Researcher: How does a small helical binder grip a surface of strands where greasy side chains lie among lysines, arginines and amides? The target is a DUF98 domain-containing protein from Nitrososphaerota.

Target sequence: MPQIFNVKNHHLITIDDIYKLEKISDQKFDLVQRILLIDLGNTQQLLDILNNTKTQIRVLSQIEQRDIIKRKSCIISSTNDILAYANSKIYSRKMPFDVLEEIRECKKGIGKIILYHRLEIFKKITEIGYVPGKYIFKNYSLFHMDYRICRINEIFPIQTK

Starting minibinder: MSEETKKAVKAILEQFDKAAFKDPVLTKFFKEDFLEDLAEAENDKERKQVIKEMLKALKKLEE

Co-folded model of the target and the binder:
């Protein structure tokens, strides 16, 4: 059973929490890994830059039950490598209708939809973690006008090359 | 939970067990979410939706 190391901060994860994670796991994360764990921007755009080409979102499943949309997706490189997995809970009651309709289309990443509609958000990362030899991860929420509109778990596989 | 639903859940879980050798990170990611979604479902309609979407996701990953 793989060991999981994690650090939680119910206010906001910072660089100090990365140092704490490095200490408890006896692991030094490289620059890319530290950026992925702490990034407060659009994950797909960051991965476009890091991959030096445009990535694609693939919505693997999407279920809407009791005003919550549960989406499973991945971000794929131009060479068809999976760069990230995301599990998202989207609280539909707090979403503008046009944003919600685009989410229901299952074609674009949530971050791109938010950007296109100029929705002002606050991204709050509350947990980061590491599974040796396998992946790093983070858990965060997106807030619009003090309402939580999304909860997202992102997993970044560790390249073994 | 109907017998049809139980059979479908068992088949999906067997598929995750087979996949563990190839990509244990991916298997753990999807299996844990599948079990959580099933536990949160309040009726058989919701369970069938969870099953349908998981089968769709697994098919897309085989592409």
């Amino acid at each position: 059973m793989p060991q999981i190391f994690n650090v939680k901060n119910h206010h906001l994860i910072t660089i100090d929490d990365i140092y704490k994670l490095e200490k408890i796991s006896d692991q030094k994360f490289d620059l890319v890994q530290r950026i992925l764990l702490i990034d407060l921007g659009n994950t797909q755009q960051l991965l476009d830059i890091l991959n030096n080409t445009k990535t694609q979102i693939r919505v693997l499943s999407q279920i809407e039950q009791r005003d919550i949309i549960k989406r499973k997706s991945c971000i794929i490189s131009s060479t068809n490598d999976i760069l990230a997995y995301a599990n998202s809970k989207i609280y539909s009651r707090k979403m503008p209708f046009d944003v919600l309709e685009e989410i229901r289309e299952c074609k674009k990443g949530i971050g791109k939809i938010i950007l296109y509609h100029r929705l002002e958000i606050f991204k709050k990362i509350t947990e980061i973690g590491y599974v040796p030899g396998k992946y790093i991860f983070k858990n965060y929420s997106l807030f619009h006008m003090d309402y939580r509109i999304c909860r997202i778990n992102e997993i970044f596989p560790i390249q073994t090359k | 939970m109907s017998e049809e639903t139980k059979k479908a859940v068992k088949a999906i879980l067997e598929q995750f067990d087979k996949a563990a050798f190839k990509d244990p990170v991916l298997t753990k990611f999807f299996k844990e979410d599948f079990l959580e979604d099933l536990a949160e479902a309040e009726n058989d309609k919701e369970r069938k939706q969870v099953i349908k979407e998981m089968l769709k996701a697994l098919k897309k990953l085989e592409e």

Modeller: The binder offers its second and third helices, with hydrophobic residues against target Leu60, Ile63 and Tyr85, and acids facing target Arg66, Lys70, Lys72 and Lys89. All structures and binding effects here come from computation, not measurement.

Researcher: Which way does predicted binding move with the binder mutation Glu46Trp?

Modeller: It deteriorates, so the start remains the running best. Glu46, in the third helix, forms a salt bridge with target Arg66 and meets target Gln65 through packing and a backbone hydrogen bond. Tryptophan cannot supply that charge, and no reliable binding arrangement emerges.

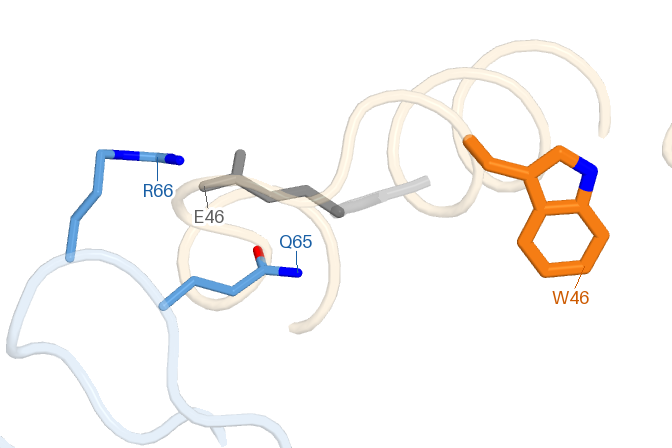
Glu46Trp laid onto the earlier pose by target Gln65 and Arg66, with the old side chain gray, the new orange and target residues blue. The close-ups each come from a single predicted structure, whose polar contacts are dashed; the text goes by what most predictions agree on, which may be fewer bonds.

Researcher: Should Gln15Glu be avoided?

Modeller: Not necessarily; it is predicted to be neutral and is not kept. Neither side chain at this first-helix position steadily touches the target. Elsewhere, binder Glu53 loses its hydrogen bond to the backbone of target Gln62, at no evident cost.

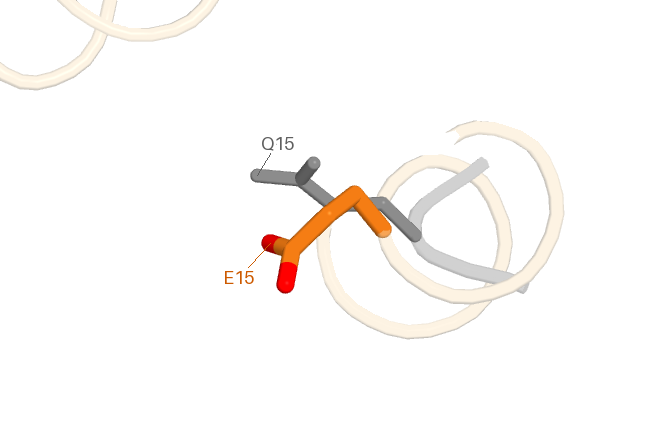
Gln15Glu, with no target residue near enough to draw.

Researcher: With Gln49Leu and Ala57Leu, is modelled binding tightened or loosened?

Modeller: Seemingly neither, so the running best stands. In the third helix, Leu49 adds target Gln65 to its contact with Ile63, and Leu57 adds target Lys72 to Leu60. But binder Glu53, Met54 and Leu61 each lose a contact, perhaps cancelling those additions.

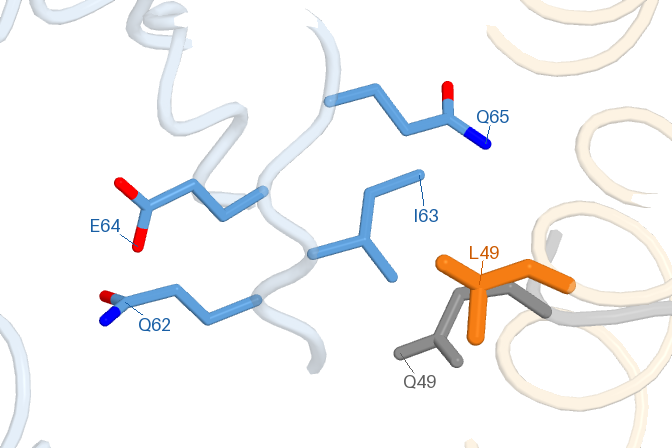
Gln49Leu beside target Gln62, Ile63, Glu64 and Gln65.

Researcher: What direction does the prediction take for Val50Ile?

Modeller: Binding improves, and this design becomes the running best. Both side chains rest against target Ile63 from the third helix. Isoleucine's extra carbon plausibly fills that hydrophobic contact more snugly.

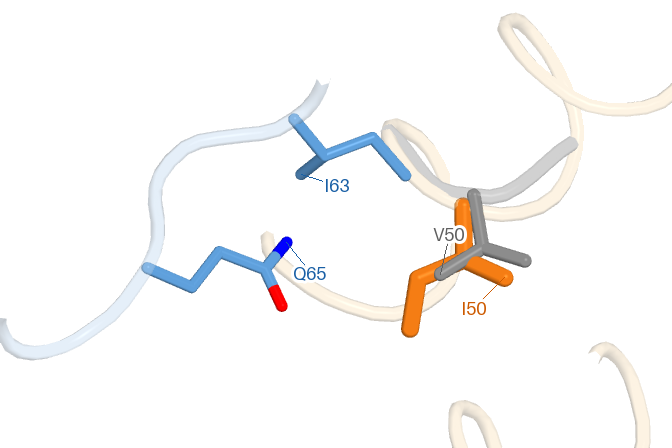
Val50Ile beside target Ile63 and Gln65.

Researcher: Is the combination of Asp23Tyr, Phe30Trp and Glu40Trp one to avoid?

Modeller: Yes, predicted binding drops, and it is discarded. Asp23, in a loop, has no steady partner here. In the second helix, Phe30 nestles against target Leu60, Lys72 and Tyr85, while Glu40 pairs with target Lys70 and Lys89. The variant has no dependable placement; crowding or lost charge could be responsible, but no single mutation can be blamed.

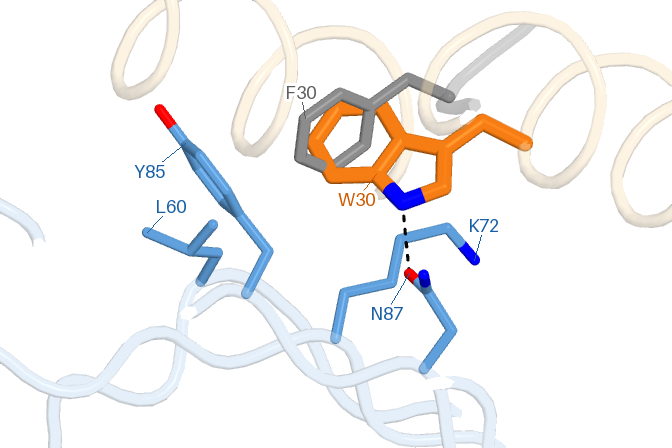
Phe30Trp among target Leu60, Lys72, Tyr85 and Asn87.

Researcher: Does Asp33Ala tighten or loosen the modelled binding?

Modeller: It tightens greatly, by the look of it, giving a new running best. Asp33, in the second helix, lies against target Lys72 and Asn87 and forms a salt bridge with the lysine. Alanine keeps only the Asn87 contact. Partly burying a carboxylate may cost more in lost hydration than this salt bridge repays.

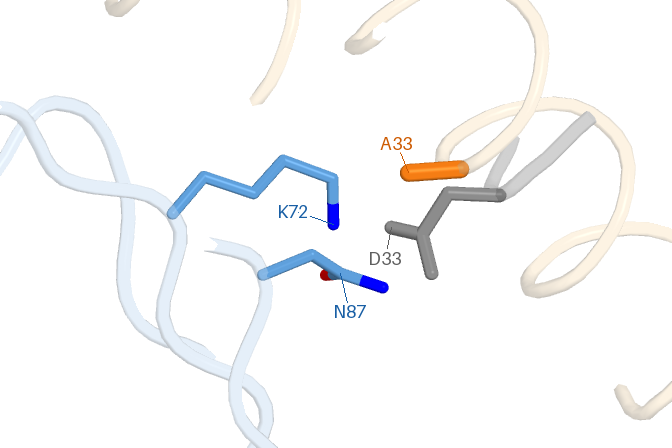
Asp33Ala beside target Lys72 and Asn87.

Researcher: Where does predicted binding go with Asp37Thr, Glu40Ala and Gln49Met?

Modeller: Sharply downward, so none is kept. The two second-helix acids pair with target Lys70, Lys72 and Lys89 between them, and Gln49 hydrogen-bonds to target Gln65. The variant cannot be placed with confidence. Losing both charges is a likely cause, though this design does not isolate it.

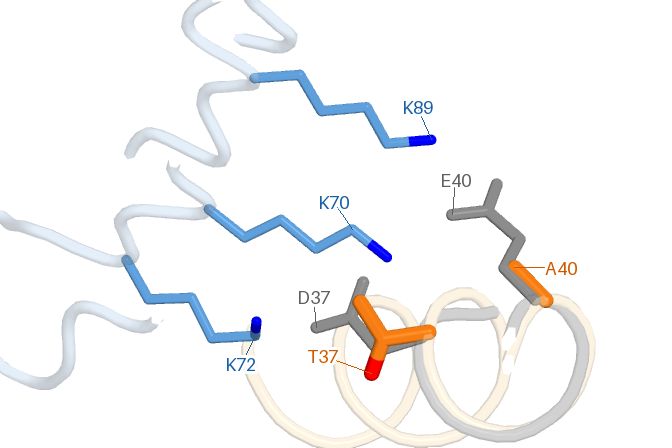
Asp37Thr and Glu40Ala laid onto the earlier pose by target Lys70, Lys72 and Lys89.

Researcher: Should Glu46Trp be avoided on the current running best?

Modeller: Yes, predicted binding falls steeply, and it is dropped. Trp46 has no lasting contact to replace glutamate's hold on target Gln65 and Arg66. The binder shifts, bringing its Gln15 and Phe16 onto target Leu60, while its Glu40 and Glu42 lose contacts with Arg66. Glu46 seems to help fix the binder's position.

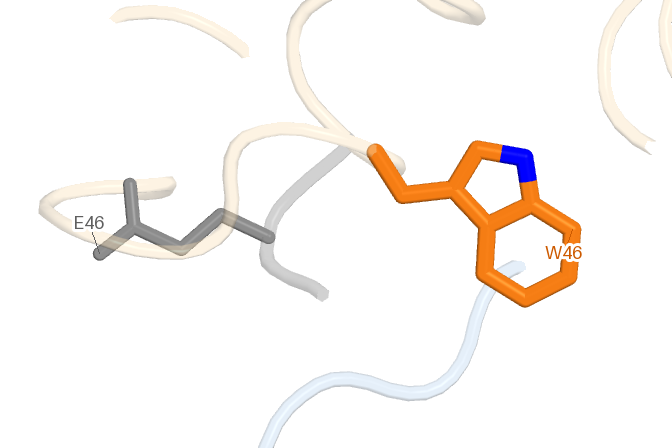
Glu46Trp, with the old binder laid onto the new pose and no target residue close enough to draw.

Researcher: Do Leu26Ala and Ala57Phe tighten or loosen binding in the prediction?

Modeller: They appear to tighten it, and both join the running best. Position 26, in the second helix, still touches target Tyr85, and position 57 still touches target Leu60. Binder Phe34 gains target Lys72, although binder Ile50 leaves target Ile63. An aromatic ring could cover Leu60 better than a methyl, but the credit belongs to the pair.

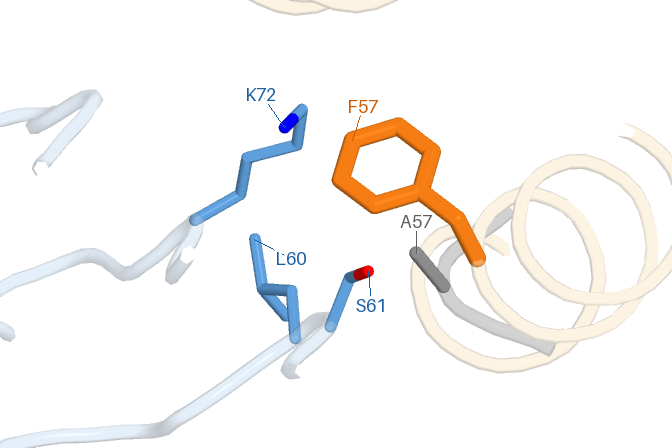
Ala57Phe beside target Leu60, Ser61 and Lys72.

Researcher: In which direction does Glu42Ile move predicted binding?

Modeller: Neither, and it is not adopted. This loop residue gives up its salt bridge with target Arg66 but still leans on that side chain. Binder Glu46 also pairs with Arg66, which may make a second acid dispensable.

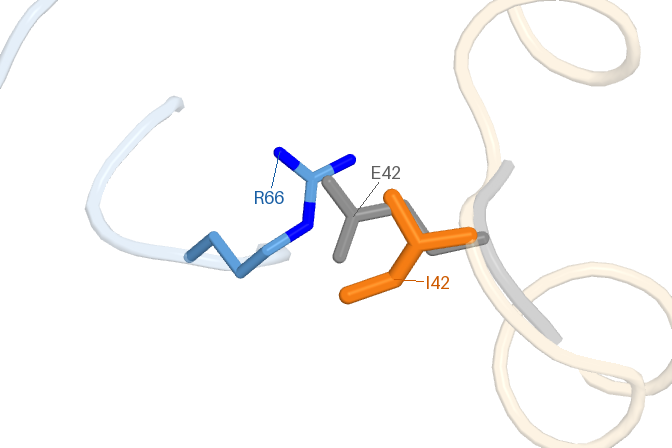
Glu42Ile beside target Arg66.

Researcher: Should Asp23Ala, Leu35Lys and Glu62Leu together be avoided?

Modeller: No, they boost predicted binding and are all carried forward. Ala23 gives up the hydrogen bond that Asp23 now makes to target Tyr85. Positions 35 and 62, in the second and third helices, have no steady target contact before or after. The contacts do not explain this gain.

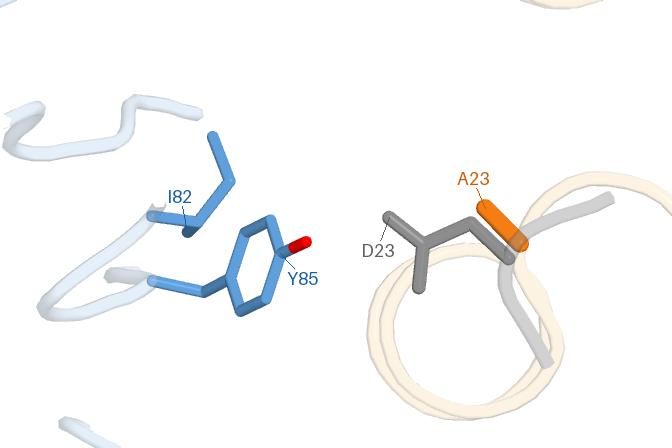
Asp23Ala near target Ile82 and Tyr85.

Researcher: With Glu46Asp and Gln49Val, is modelled binding tighter or looser?

Modeller: Apparently neither, so the running best stays. Asp46 retains the salt bridge with target Arg66 and the backbone hydrogen bond to target Gln65. Val49 loses glutamine's hydrogen bond and only grazes Gln65. A shorter acid seems sufficient at 46.

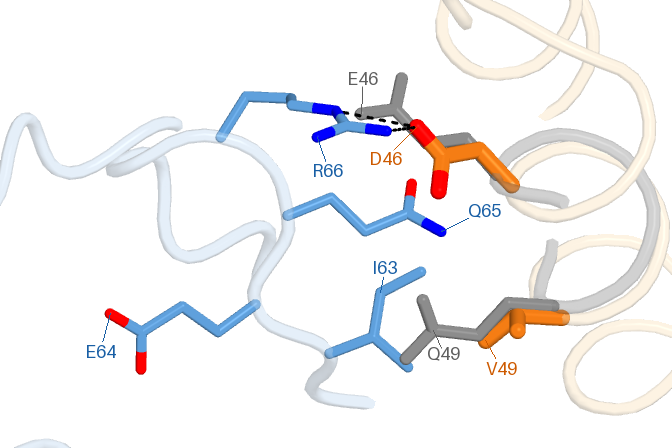
Glu46Asp and Gln49Val near target Ile63, Glu64, Gln65 and Arg66.

Researcher: Does Phe30Tyr move predicted binding up or down?

Modeller: There is no clear change, and Phe30 stays. Tyrosine keeps target Leu60, Lys72 and Tyr85, loses Ala86 and adds a hydrogen bond to the backbone of target Ser73. That bond may merely repay the cost of taking the hydroxyl out of water.

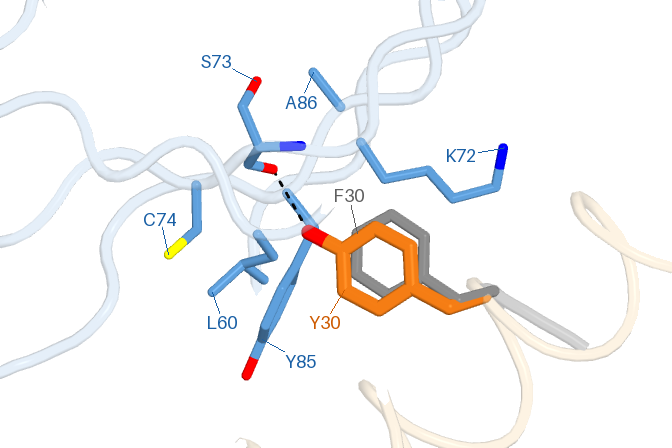
Phe30Tyr among target Leu60, Lys72, Ser73, Cys74, Tyr85 and Ala86.

Researcher: Is Asp37Asn a mutation to avoid?

Modeller: Yes, predicted binding drops heavily, and it is rejected. Asp37 lies against target Lys70 and forms a salt bridge with target Lys72. With asparagine the binder docks differently, and Asn37 touches target Ser61 and hydrogen-bonds to the backbone of target Leu60. The two side chains are almost the same size, which points to charge as the anchor.

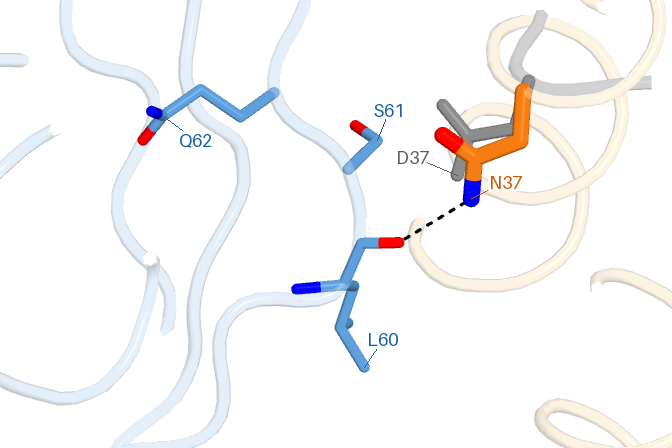
Asp37Asn near target Leu60, Ser61 and Gln62, with the old binder laid onto the new pose.

Researcher: Is modelled binding tightened or loosened by Val25Ile, Glu42Ile and Gln49Glu?

Modeller: Neither, it seems, and none is kept. Ile25, in the second helix, adds target Tyr85 and Lys134 to its contact with Tyr135. Ile42 touches target Arg66 without the salt bridge, and Glu49 keeps a hydrogen bond to target Gln65 but loses the packing. The wider reach at 25 brings no net benefit in this company.

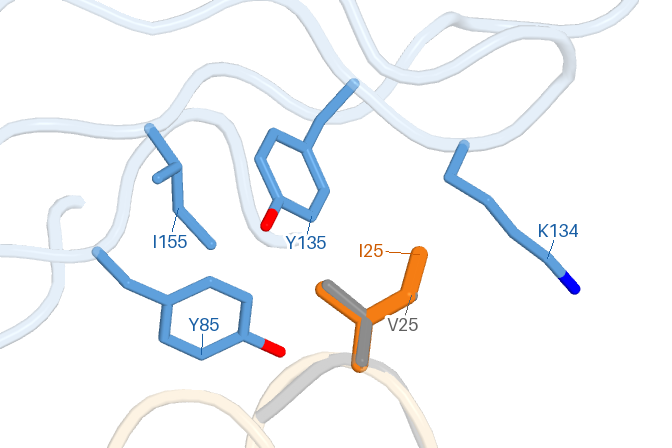
Val25Ile near target Tyr85, Lys134, Tyr135 and Ile155.

Researcher: Which way does the prediction go for Ala8Lys?

Modeller: Binding stays level, and the running best is unchanged. This first-helix position makes no steady target contact with either side chain, so the added charge probably has little to act on.

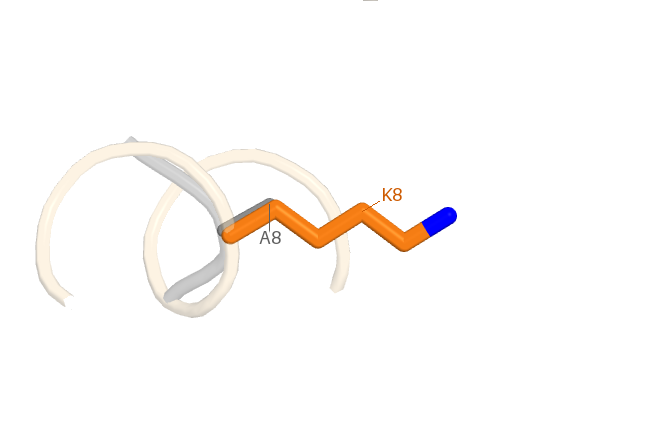
Ala8Lys, with no target residue within drawing range.

Researcher: Should Glu42Ile alone be avoided on this running best?

Modeller: Not necessarily; it is again predicted to be neutral and left out. Isoleucine still rests on target Arg66, and the missing salt bridge carries no apparent penalty.

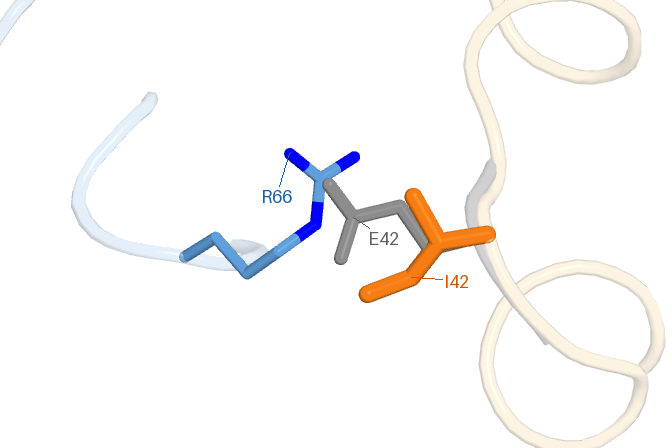
Glu42Ile next to target Arg66.

Researcher: With Ala33Glu and Glu46Ile, does modelled binding tighten or loosen?

Modeller: It looks looser, so neither is retained. Glu33 adds hydrogen bonds to target Asn87 and Asn153, while Ile46 loses target Arg66 and keeps only packing against Gln65. Restoring an acid at 33 or removing one at 46 could each hurt; this design cannot separate them.

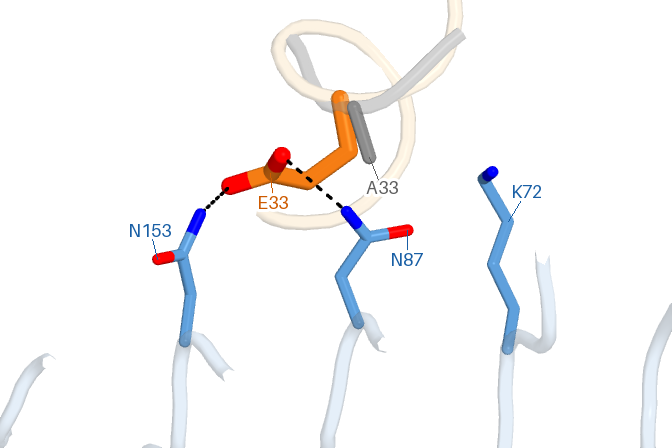
Ala33Glu beside target Lys72, Asn87 and Asn153.

Researcher: What is the predicted direction for Glu40Leu with Glu46Lys?

Modeller: Downward, and the running best holds. Leu40 loses the salt bridge with target Lys89 and the backbone hydrogen bond to target Arg66, scarcely brushing Gln65. Lys46 touches target Gln65 and bonds to the backbone of target Glu64, but no longer pairs with Arg66. Removing two acids and adding a positive charge probably suits this basic patch poorly.

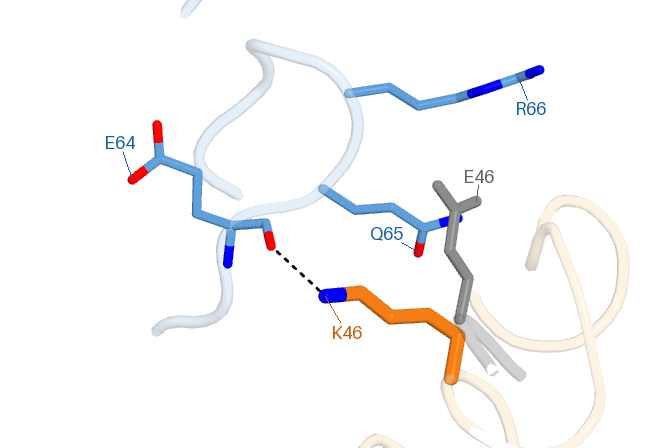
Glu46Lys near target Glu64, Gln65 and Arg66.

Researcher: Which design is best overall?

Modeller: The one carrying Asp23Ala, Leu26Ala, Asp33Ala, Leu35Lys, Val50Ile, Ala57Phe and Glu62Leu. It is predicted to bind far better than the start, with a confidently modelled interface.

Its sequence: MSEETKKAVKAILEQFDKAAFKAPVATKFFKEAFKEDLAEAENDKERKQIIKEMLKFLKKLLE

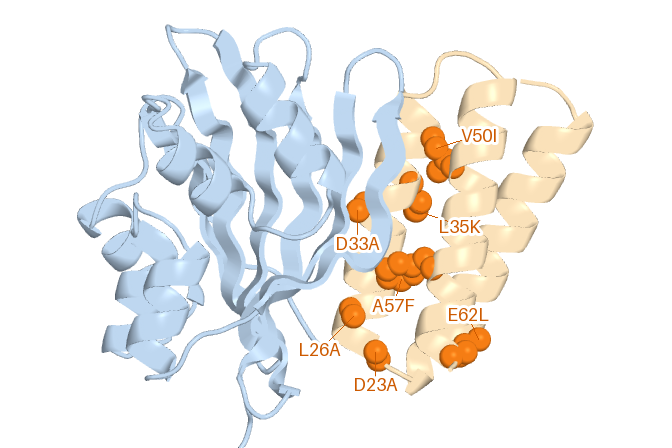
The final complex, with the target pale blue, the binder pale orange and side chains that differ from the start as orange spheres.

Researcher: What does this target want from a binder?

Modeller: The predictions favor hydrophobic packing with carefully placed acids. Binder Phe29 and Phe30 cover the area around target Tyr85, with tyrosine tolerated at 30, and Phe57 meets target Leu60. Isoleucine is preferred to valine at binder position 50, and alanine to an acid at 33, facing target Asn87.

They also favor binder Asp37 against target Lys72 and an acid at 46 against target Arg66. Binder Glu40, paired with target Lys89, looks worth keeping, though it is never changed alone. Binder positions 8, 15, 42 and 49 appear more forgiving. Avoid neutralizing 37, putting tryptophan at 46 or returning an acid to 33, and judge each salt bridge by its setting, since some appear essential and others expendable.